Scientist: The target is an SH3 domain-containing protein from Treponema, possibly just one domain of it.

Target sequence: MVFRISRKKIFFVLMLFCLLTAEAQSARSGFVDGFDKSKYEPIWISSIERIENEAYKAGVYESAPGMAFKSQGHLVLNEYDKDDPDIQMRNLRFFGDGEYCFGFWADGKSFPDDMPLFTSVEIYYSFVANRFRGEDVLICYIDGWRVVDDVRFVNHKYVATDNLRIRSTPSLDAEKIGLLKKKEKATVIEVGEDVTIDGIESTWVKVLTKDGAKGWCFAGYLTDGTEYRVPLWKSAEKAEKTK

Starting 63-residue minibinder: MSEFWKEKGKYMSKKEIEIMAEYLPPEMVEEFERRKKEVDDEDLEGLAELANFVFHEIMEARR

A model of the two together, with the target as the first chain:
């Protein structure tokens, strides 16, 4: 029968396609030996700088032990200079909430070369104290990572827990230029100063609405819809006070 | 704190932003080039704003 070659060729093409699709799939996670998930606290990438500053004030060698966190972000830089014999580390950057792009280090072999940029990743990292050119420095060092689905609000979209004013500047005295309705989503594009309003400790945040408007909101009445909390934000117990 | 650790910690260089900007939707390239001309290589706040513009436009286009 003439079609025996066609059947074998079709099977080979299908098998090759399966192999190609399997070879195109990157590893979906990686963890250091002895990884203990329970020691990693969820924080926003925008919180790293504040927490690092606290560690610097207290002394990095005293503070860094036991400081371990997890965050979600999008991969925007993945550099490994295999030609530098003095540097065996990979340089990673993730875009998180607001305007916060943050840098992380990993062993060169502990993160894949071929992860597409803008892949959503949950990263597990610890603060590592080191000495560089006579200065004490603190770096975020990757202990683990996993690719996550983008079904969560990982692009820093927040949902208003009640009607929430949008203001021209980050102040209660500022002009009210709009409103986020309860359950309306907005993207945080900037994180401002800490503030306590209605007994809730939180921050000012600049938001971009679905309609393209930009303005300042009190973040104490926003939720991210994930397990991640904006640090220092307490309960939204006073949400009924928002007009 | 050394320049190496500070620069690699939280800021993208203009060169790094240009690499990310290769993923911009075509209609945003002219606006990107305009914004890029207004930012000096040492302007950390300006670089952060430029990077945020690029990242946000890419993510909006992928929605």
């Amino acid at each position: 029968m003439v079609f025996r070659i066609s059947r074998k060729k079709i099977f080979f093409v299908l098998m090759l396609f399966c192999l190609l699709t399997a070879e195109a799939q990157s590893a979906r996670s990686g963890f250091v030996d002895g990884f203990d998930k329970s020691k990693y606290e969820p924080i926003w990438i925008s919180s790293i700088e504040r927490i690092e500053n606290e560690a610097y004030k207290a002394g990095v060698y005293e503070s860094a032990p036991g400081m371990a966190f997890k965050s979600q972000g999008h991969l925007v830089l993945n550099e490994y200079d295999k030609d530098d014999p003095d540097i065996q580390m990979r340089n990673l950057r993730f875009f998180g909430d607001g305007e916060y792009c943050f840098g992380f280090w990993a062993d060169g072999k502990s993160f894949p070369d071929d992860m597409p940029l803008f892949t959503s990743v949950e990263i597990y990292y610890s603060f590592v104290a080191n000495r560089f050119r006579g200065e004490d420095v603190l770096i975020c060092y990757i202990d683990g990572w996993r690719v996550v689905d983008d079904v969560r609000f990982v692009n820093h979209k927040y949902v208003a827990t009640d009607n929430l004013r949008i203001r021209s500047t980050p102040s209660l005295d500022a002009e009210k230029i709009g409103l986020l309705k309860k359950k309306e989503k907005a993207t945080v594009i900037e994180v401002g100063e800490d503030v306590t309003i209605d007994g809730i400790e939180s921050t000012w945040v600049k938001v971009l609405t679905k309609d393209g408007a930009k303005g300042w909101c009190f973040a104490g009445y926003l939720t991210d819809g994930t397990e991640y909390r904006v640090p220092l934000w307490k309960s939204a117990e006073k949400a009924e006070k928002t007009k | 704190m050394s320049e190496f650790w500070k620069e690699k910690g939280k800021y993208m260089s203009k060169k790094e932003i240009e690499i990310m900007a290769e993923y911009l939707p075509p209609e945003m390239v002219e606006e990107f080039e305009r914004r890029k001309k207004e930012v000096d290589d040492e302007d950390l706040e300006g670089l952060a704003e430029l990077a945020n513009f690029v990242f946000h436009e890419i993510m909006e286009a992928r929605r």

What is the site like?

Colleague: It is mostly strands and loops, with hydrophobic Val76, Leu77, Phe95 and Phe118 alongside polar His74, Glu79 and Arg93. Nothing here has been made or tested; all structures and outcomes are computed.

Scientist: Binder Glu16 touches target Leu77 and pairs with Arg93, but sits near the like-charged Glu79. Binder Phe55 rests against His74, Val76, Phe95 and Phe118. Are E16Q and F55Y together likely to make it stickier?

Colleague: Yes, likely stickier, so this becomes the template, our best design so far. The pose shifts, Gln16 hydrogen-bonds to target Glu79, and Tyr55 to His74 while retaining most of the ring's contacts. Relieved repulsion and the added hydroxyl could both help.

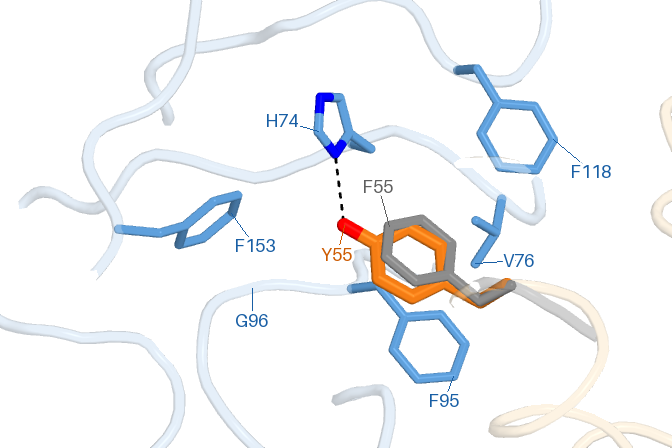
F55Y near target His74, Phe95 and Phe118, with the old side chain gray, the new one orange and target residues blue. Only one of the repeated predictions is pictured each time, with dashes for its possible hydrogen bonds; the text follows the consensus of the predictions, so the two can differ.

Scientist: Binder Asn52 hydrogen-bonds to target Glu99's backbone, and Tyr55 meets His74, Phe95 and Phe118. Do N52K and Y55Q improve recognition?

Colleague: No, predicted recognition worsens. Lys52 trades the backbone bond for a salt bridge to Glu99, Gln55 keeps the same partners, and binder Ala51 leaves Phe95. Losing a ring among aromatic neighbours may hurt, though either swap could be responsible.

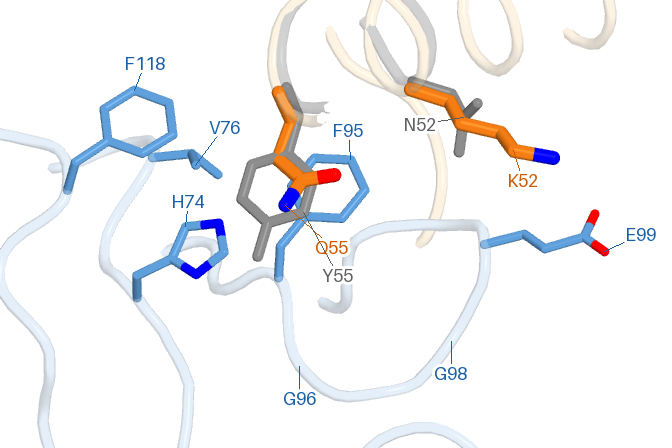
Y55Q and N52K near target His74, Phe95, Glu99 and Phe118.

Scientist: Binder Lys8 forms a salt bridge with target Glu52 and bonds to the backbones of Gly103 and Leu138. Would K8R gain or lose affinity?

Colleague: Likely neither. The pose shifts and Arg8 keeps only the Leu138 bond, suggesting the others are dispensable.

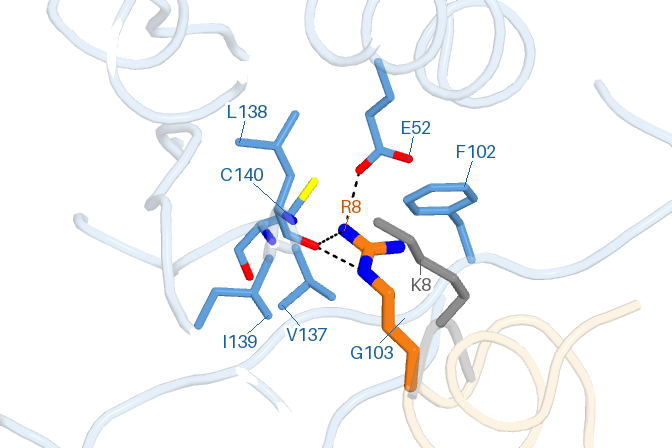
K8R near target Glu52, Gly103 and Leu138.

Scientist: Binder Glu7 just grazes target Trp105 and Asn130. Does the E7H variant bind less well than the template?

Colleague: No, it is predicted to bind just as well. His7 finds no lasting partner, and as the pose shifts, nearby gains and losses apparently cancel.

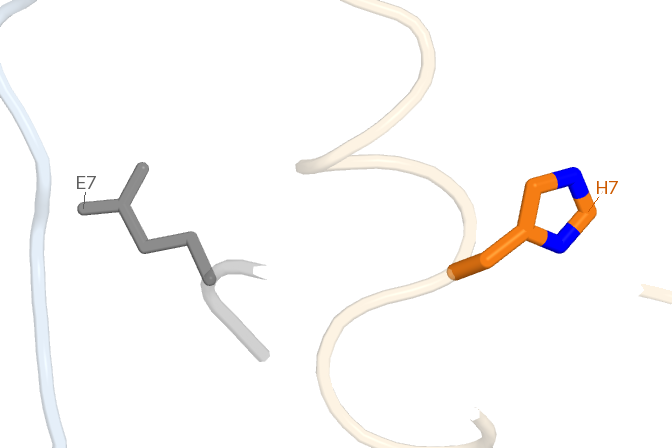
E7H, with the old binder overlaid on the new pose and no target residue near enough to draw.

Scientist: Binder Ile58 leans on target Phe118. Is I58V likely to be stickier?

Colleague: Yes, likely stickier, and it becomes the template. Val58 also touches Phe118, so the contacts don't explain the gain; perhaps the smaller side chain fits more comfortably.

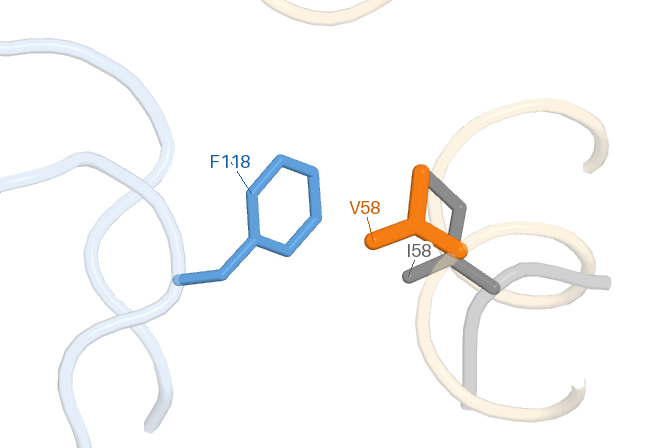
I58V beside target Phe118.

Scientist: Binder Gln16 touches target Leu77 and hydrogen-bonds to Glu79. Does reverting it, Q16E, improve recognition?

Colleague: No, predicted recognition is unaffected. Glu16 regains its Arg93 salt bridge, possibly offsetting the repulsion from Glu79. That hints Tyr55 mattered more in the earlier pair, though the template has since changed. Gln16 stays.

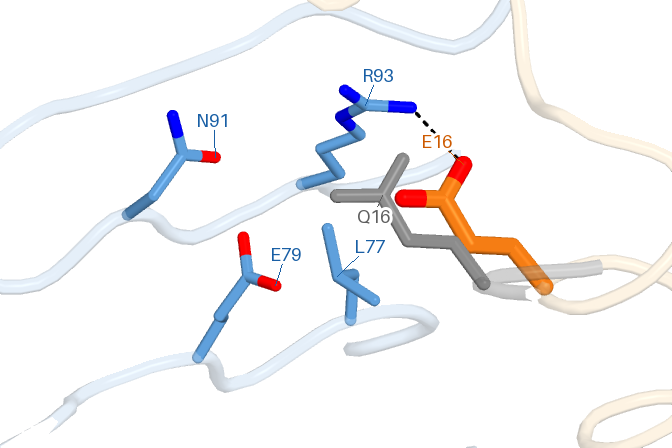
Q16E near target Leu77, Glu79 and Arg93.

Scientist: Binder Glu38 has no stable target contact, while Asn52 bonds to target Glu99's backbone. Would E38A with N52V gain or lose affinity?

Colleague: Affinity probably holds. Ala38 makes no contact either, and Val52 nestles against target Phe95 and Glu99, perhaps making up for the lost bond.

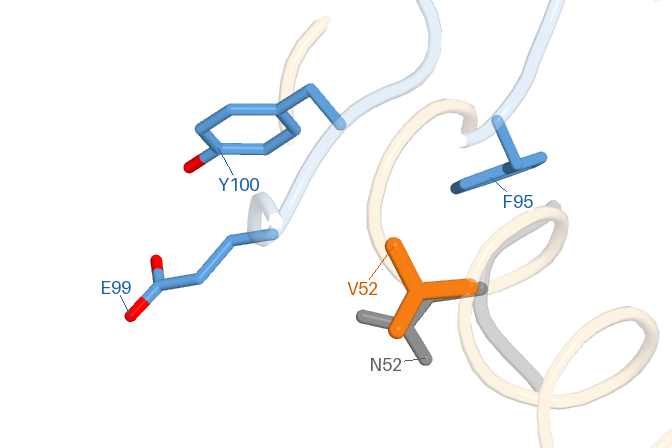
N52V near target Phe95, Glu99 and Tyr100.

Scientist: Binder Met12, in a loop, lies against target Leu77, Arg93 and Cys101. Does M12E bind less well?

Colleague: Yes, far less well in the prediction. Glu12 holds no contact and the pose shifts, breaking the bonds from binder Tyr11 to Arg93 and Gln16 to Glu79. Methionine probably anchors this loop in a partly greasy spot where a carboxylate would be costly to bury.

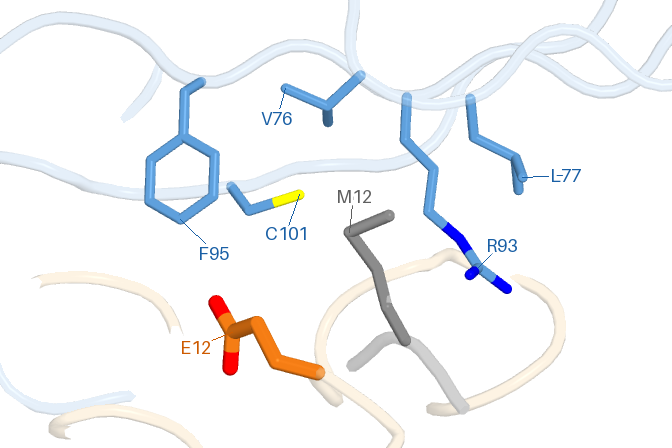
M12E near target Leu77, Arg93 and Cys101.

Scientist: Binder Lys8 now bonds only to target Leu138's backbone, and Tyr23 covers Leu117 and Phe118. Are K8R and Y23N likely to make it stickier?

Colleague: No, likely unchanged. Arg8 keeps that bond and adds one from its backbone to target Arg93, while Asn23 touches only Phe118. Either the Leu117 contact matters little or the swaps offset each other.

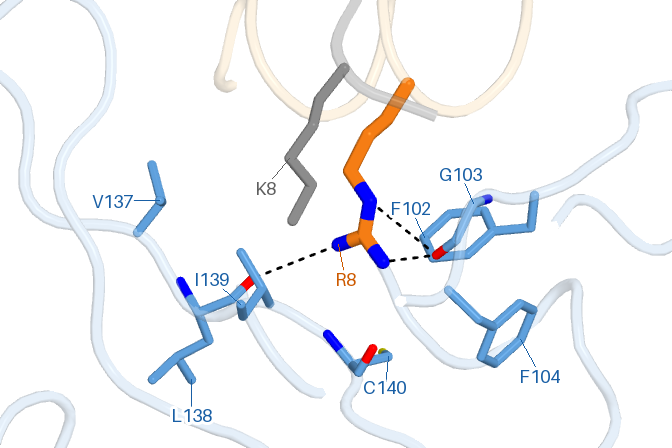
K8R near target Phe102, Gly103 and Leu138.

Scientist: Does K8R improve recognition alongside E18S? Binder Lys8 has its Leu138 bond, and Glu18 no regular partner.

Colleague: No, modelled recognition is unaffected. Arg8 merely brushes target Gly103 and Ser18 engages nothing, so neither position seems to contribute much.

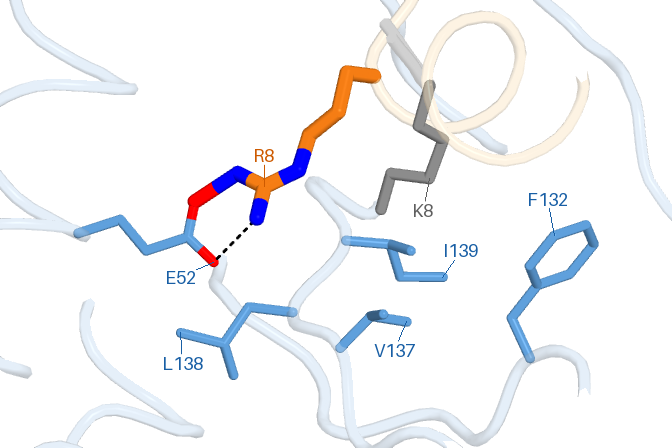
K8R near target Glu52, Phe132 and Leu138.

Scientist: Would K8R alone gain or lose affinity on this template, where Lys8 bonds to target Leu138?

Colleague: Likely neither. Arg8 has no persistent contact here, and its changing partners across variants suggest a loosely held position.

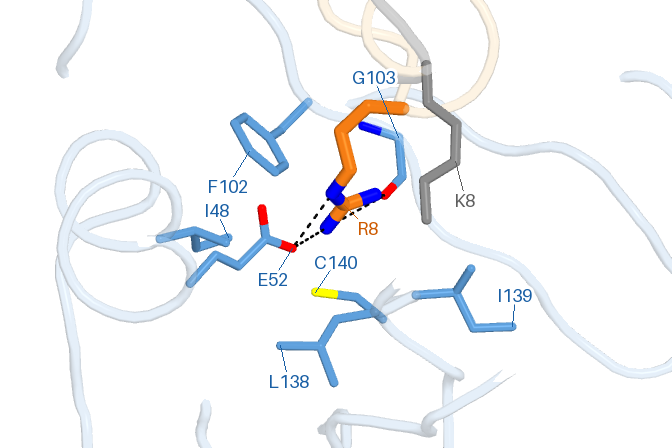
K8R near target Glu52, Gly103 and Leu138.

Scientist: K8N changes the same Leu138-bonded lysine, and E45D shortens binder Glu45, which hydrogen-bonds to target Tyr100. Does the pair bind less well?

Colleague: No, just as well by prediction. Asn8 touches target Phe132 and bonds through its backbone to Arg93, while Asp45 loses Tyr100. Binder Phe4, Trp5 and Arg62 pick up contacts, which may compensate.

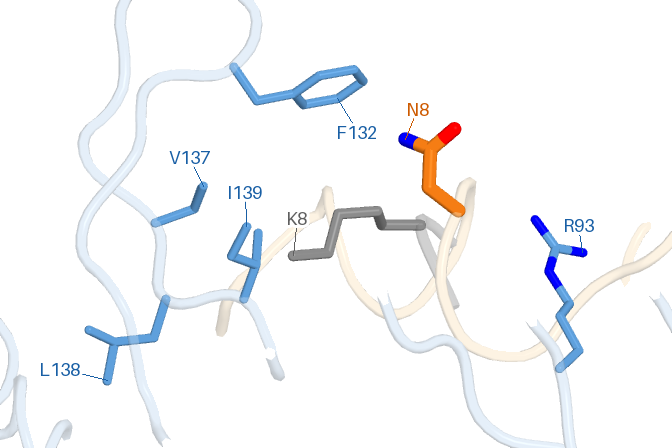
K8N near target Arg93, Phe132 and Leu138.

Scientist: Binder Gln16 sits against target Leu77 and bonds to Glu79. Is Q16L likely to be stickier?

Colleague: No, likely far less sticky. Leu16 touches only Leu77, the pose shifts, and binder Met12 loses Leu77. Glutamine and glutamate each find a polar partner here, Glu79 or Arg93; leucine probably crowds those charges without satisfying either.

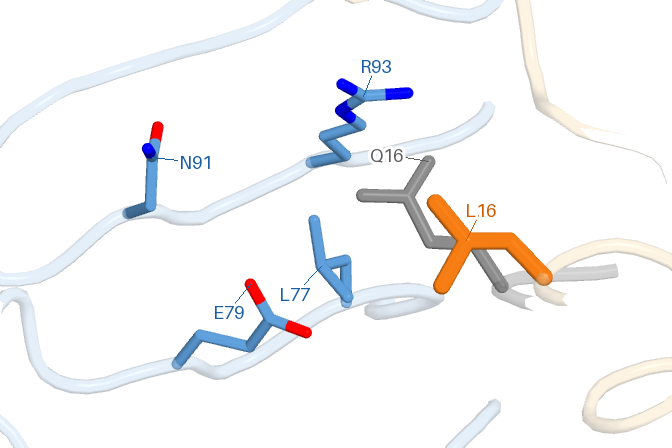
Q16L near target Leu77, Glu79 and Arg93.

Scientist: The binder's terminal Arg63 lies near the like-charged target Arg152. Does R63D improve recognition?

Colleague: No, predicted recognition is unaffected, although Asp63 turns repulsion into a salt bridge. At a chain end, mobility and water may blunt both.

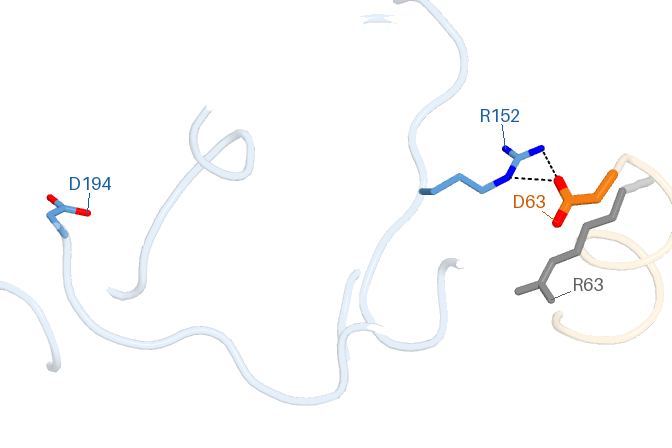
R63D near target Arg152 and Asp194.

Scientist: Binder Met1 has no consistent target contact, and Glu45 bonds to target Tyr100. Would M1N with E45N gain or lose affinity?

Colleague: Affinity probably holds. Neither asparagine engages the target, again suggesting the Tyr100 bond is optional.

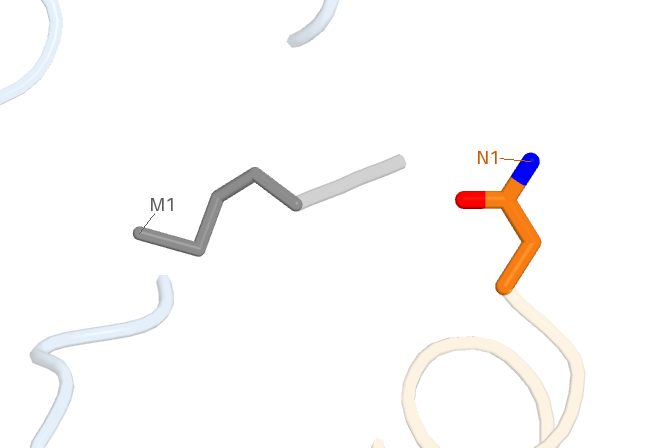
M1N, with the old binder overlaid on the new pose and no target residue within drawing range.

Scientist: Binder Ile19 only skims target Leu117. Does I19T bind less well?

Colleague: No, it is expected to bind just as well. Thr19 skims Leu117 too, probably too lightly for its polarity to matter.

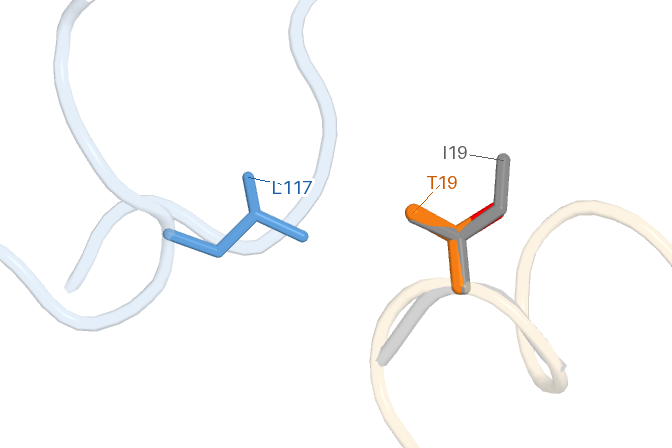
I19T beside target Leu117, with the old binder overlaid on the new pose.

Scientist: Which design comes out best?

Colleague: The template carrying E16Q, F55Y and I58V. It is predicted to bind far better than the start, with a confidently modelled interface.

Final sequence: MSEFWKEKGKYMSKKQIEIMAEYLPPEMVEEFERRKKEVDDEDLEGLAELANFVYHEVMEARR

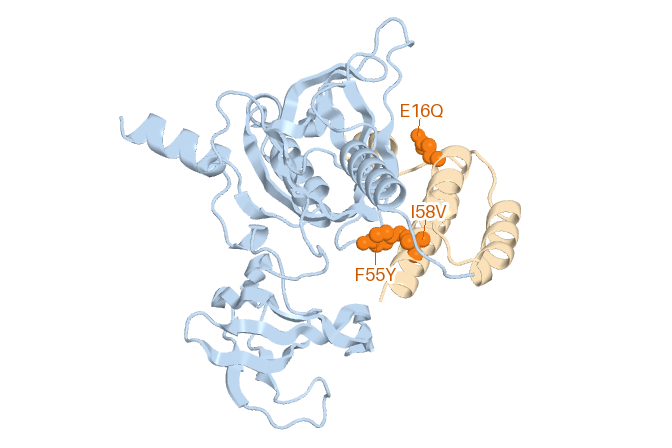
The final complex, with the target pale blue, the binder pale orange and changed side chains as orange spheres.

Scientist: So what does this target want from a binder?

Colleague: The predictions favor hydrophobic cover for target Phe95 and Phe118, supplied by binder Met20, Tyr55 and Val58. At 58, valine is preferred to isoleucine. At 55, tyrosine offers a ring plus a bond to target His74, although it was only changed alongside other swaps.

They also favor a hydrophobic anchor such as Met12 against target Leu77 and Cys101, and glutamine or glutamate at binder position 16 to pair with Glu79 or Arg93. Binder positions 7, 8, 19, 45 and 63 tolerate the swaps tried, and an extra salt bridge is no guarantee of improvement. Avoid glutamate at 12, leucine at 16, and the combination of Lys52 with Gln55.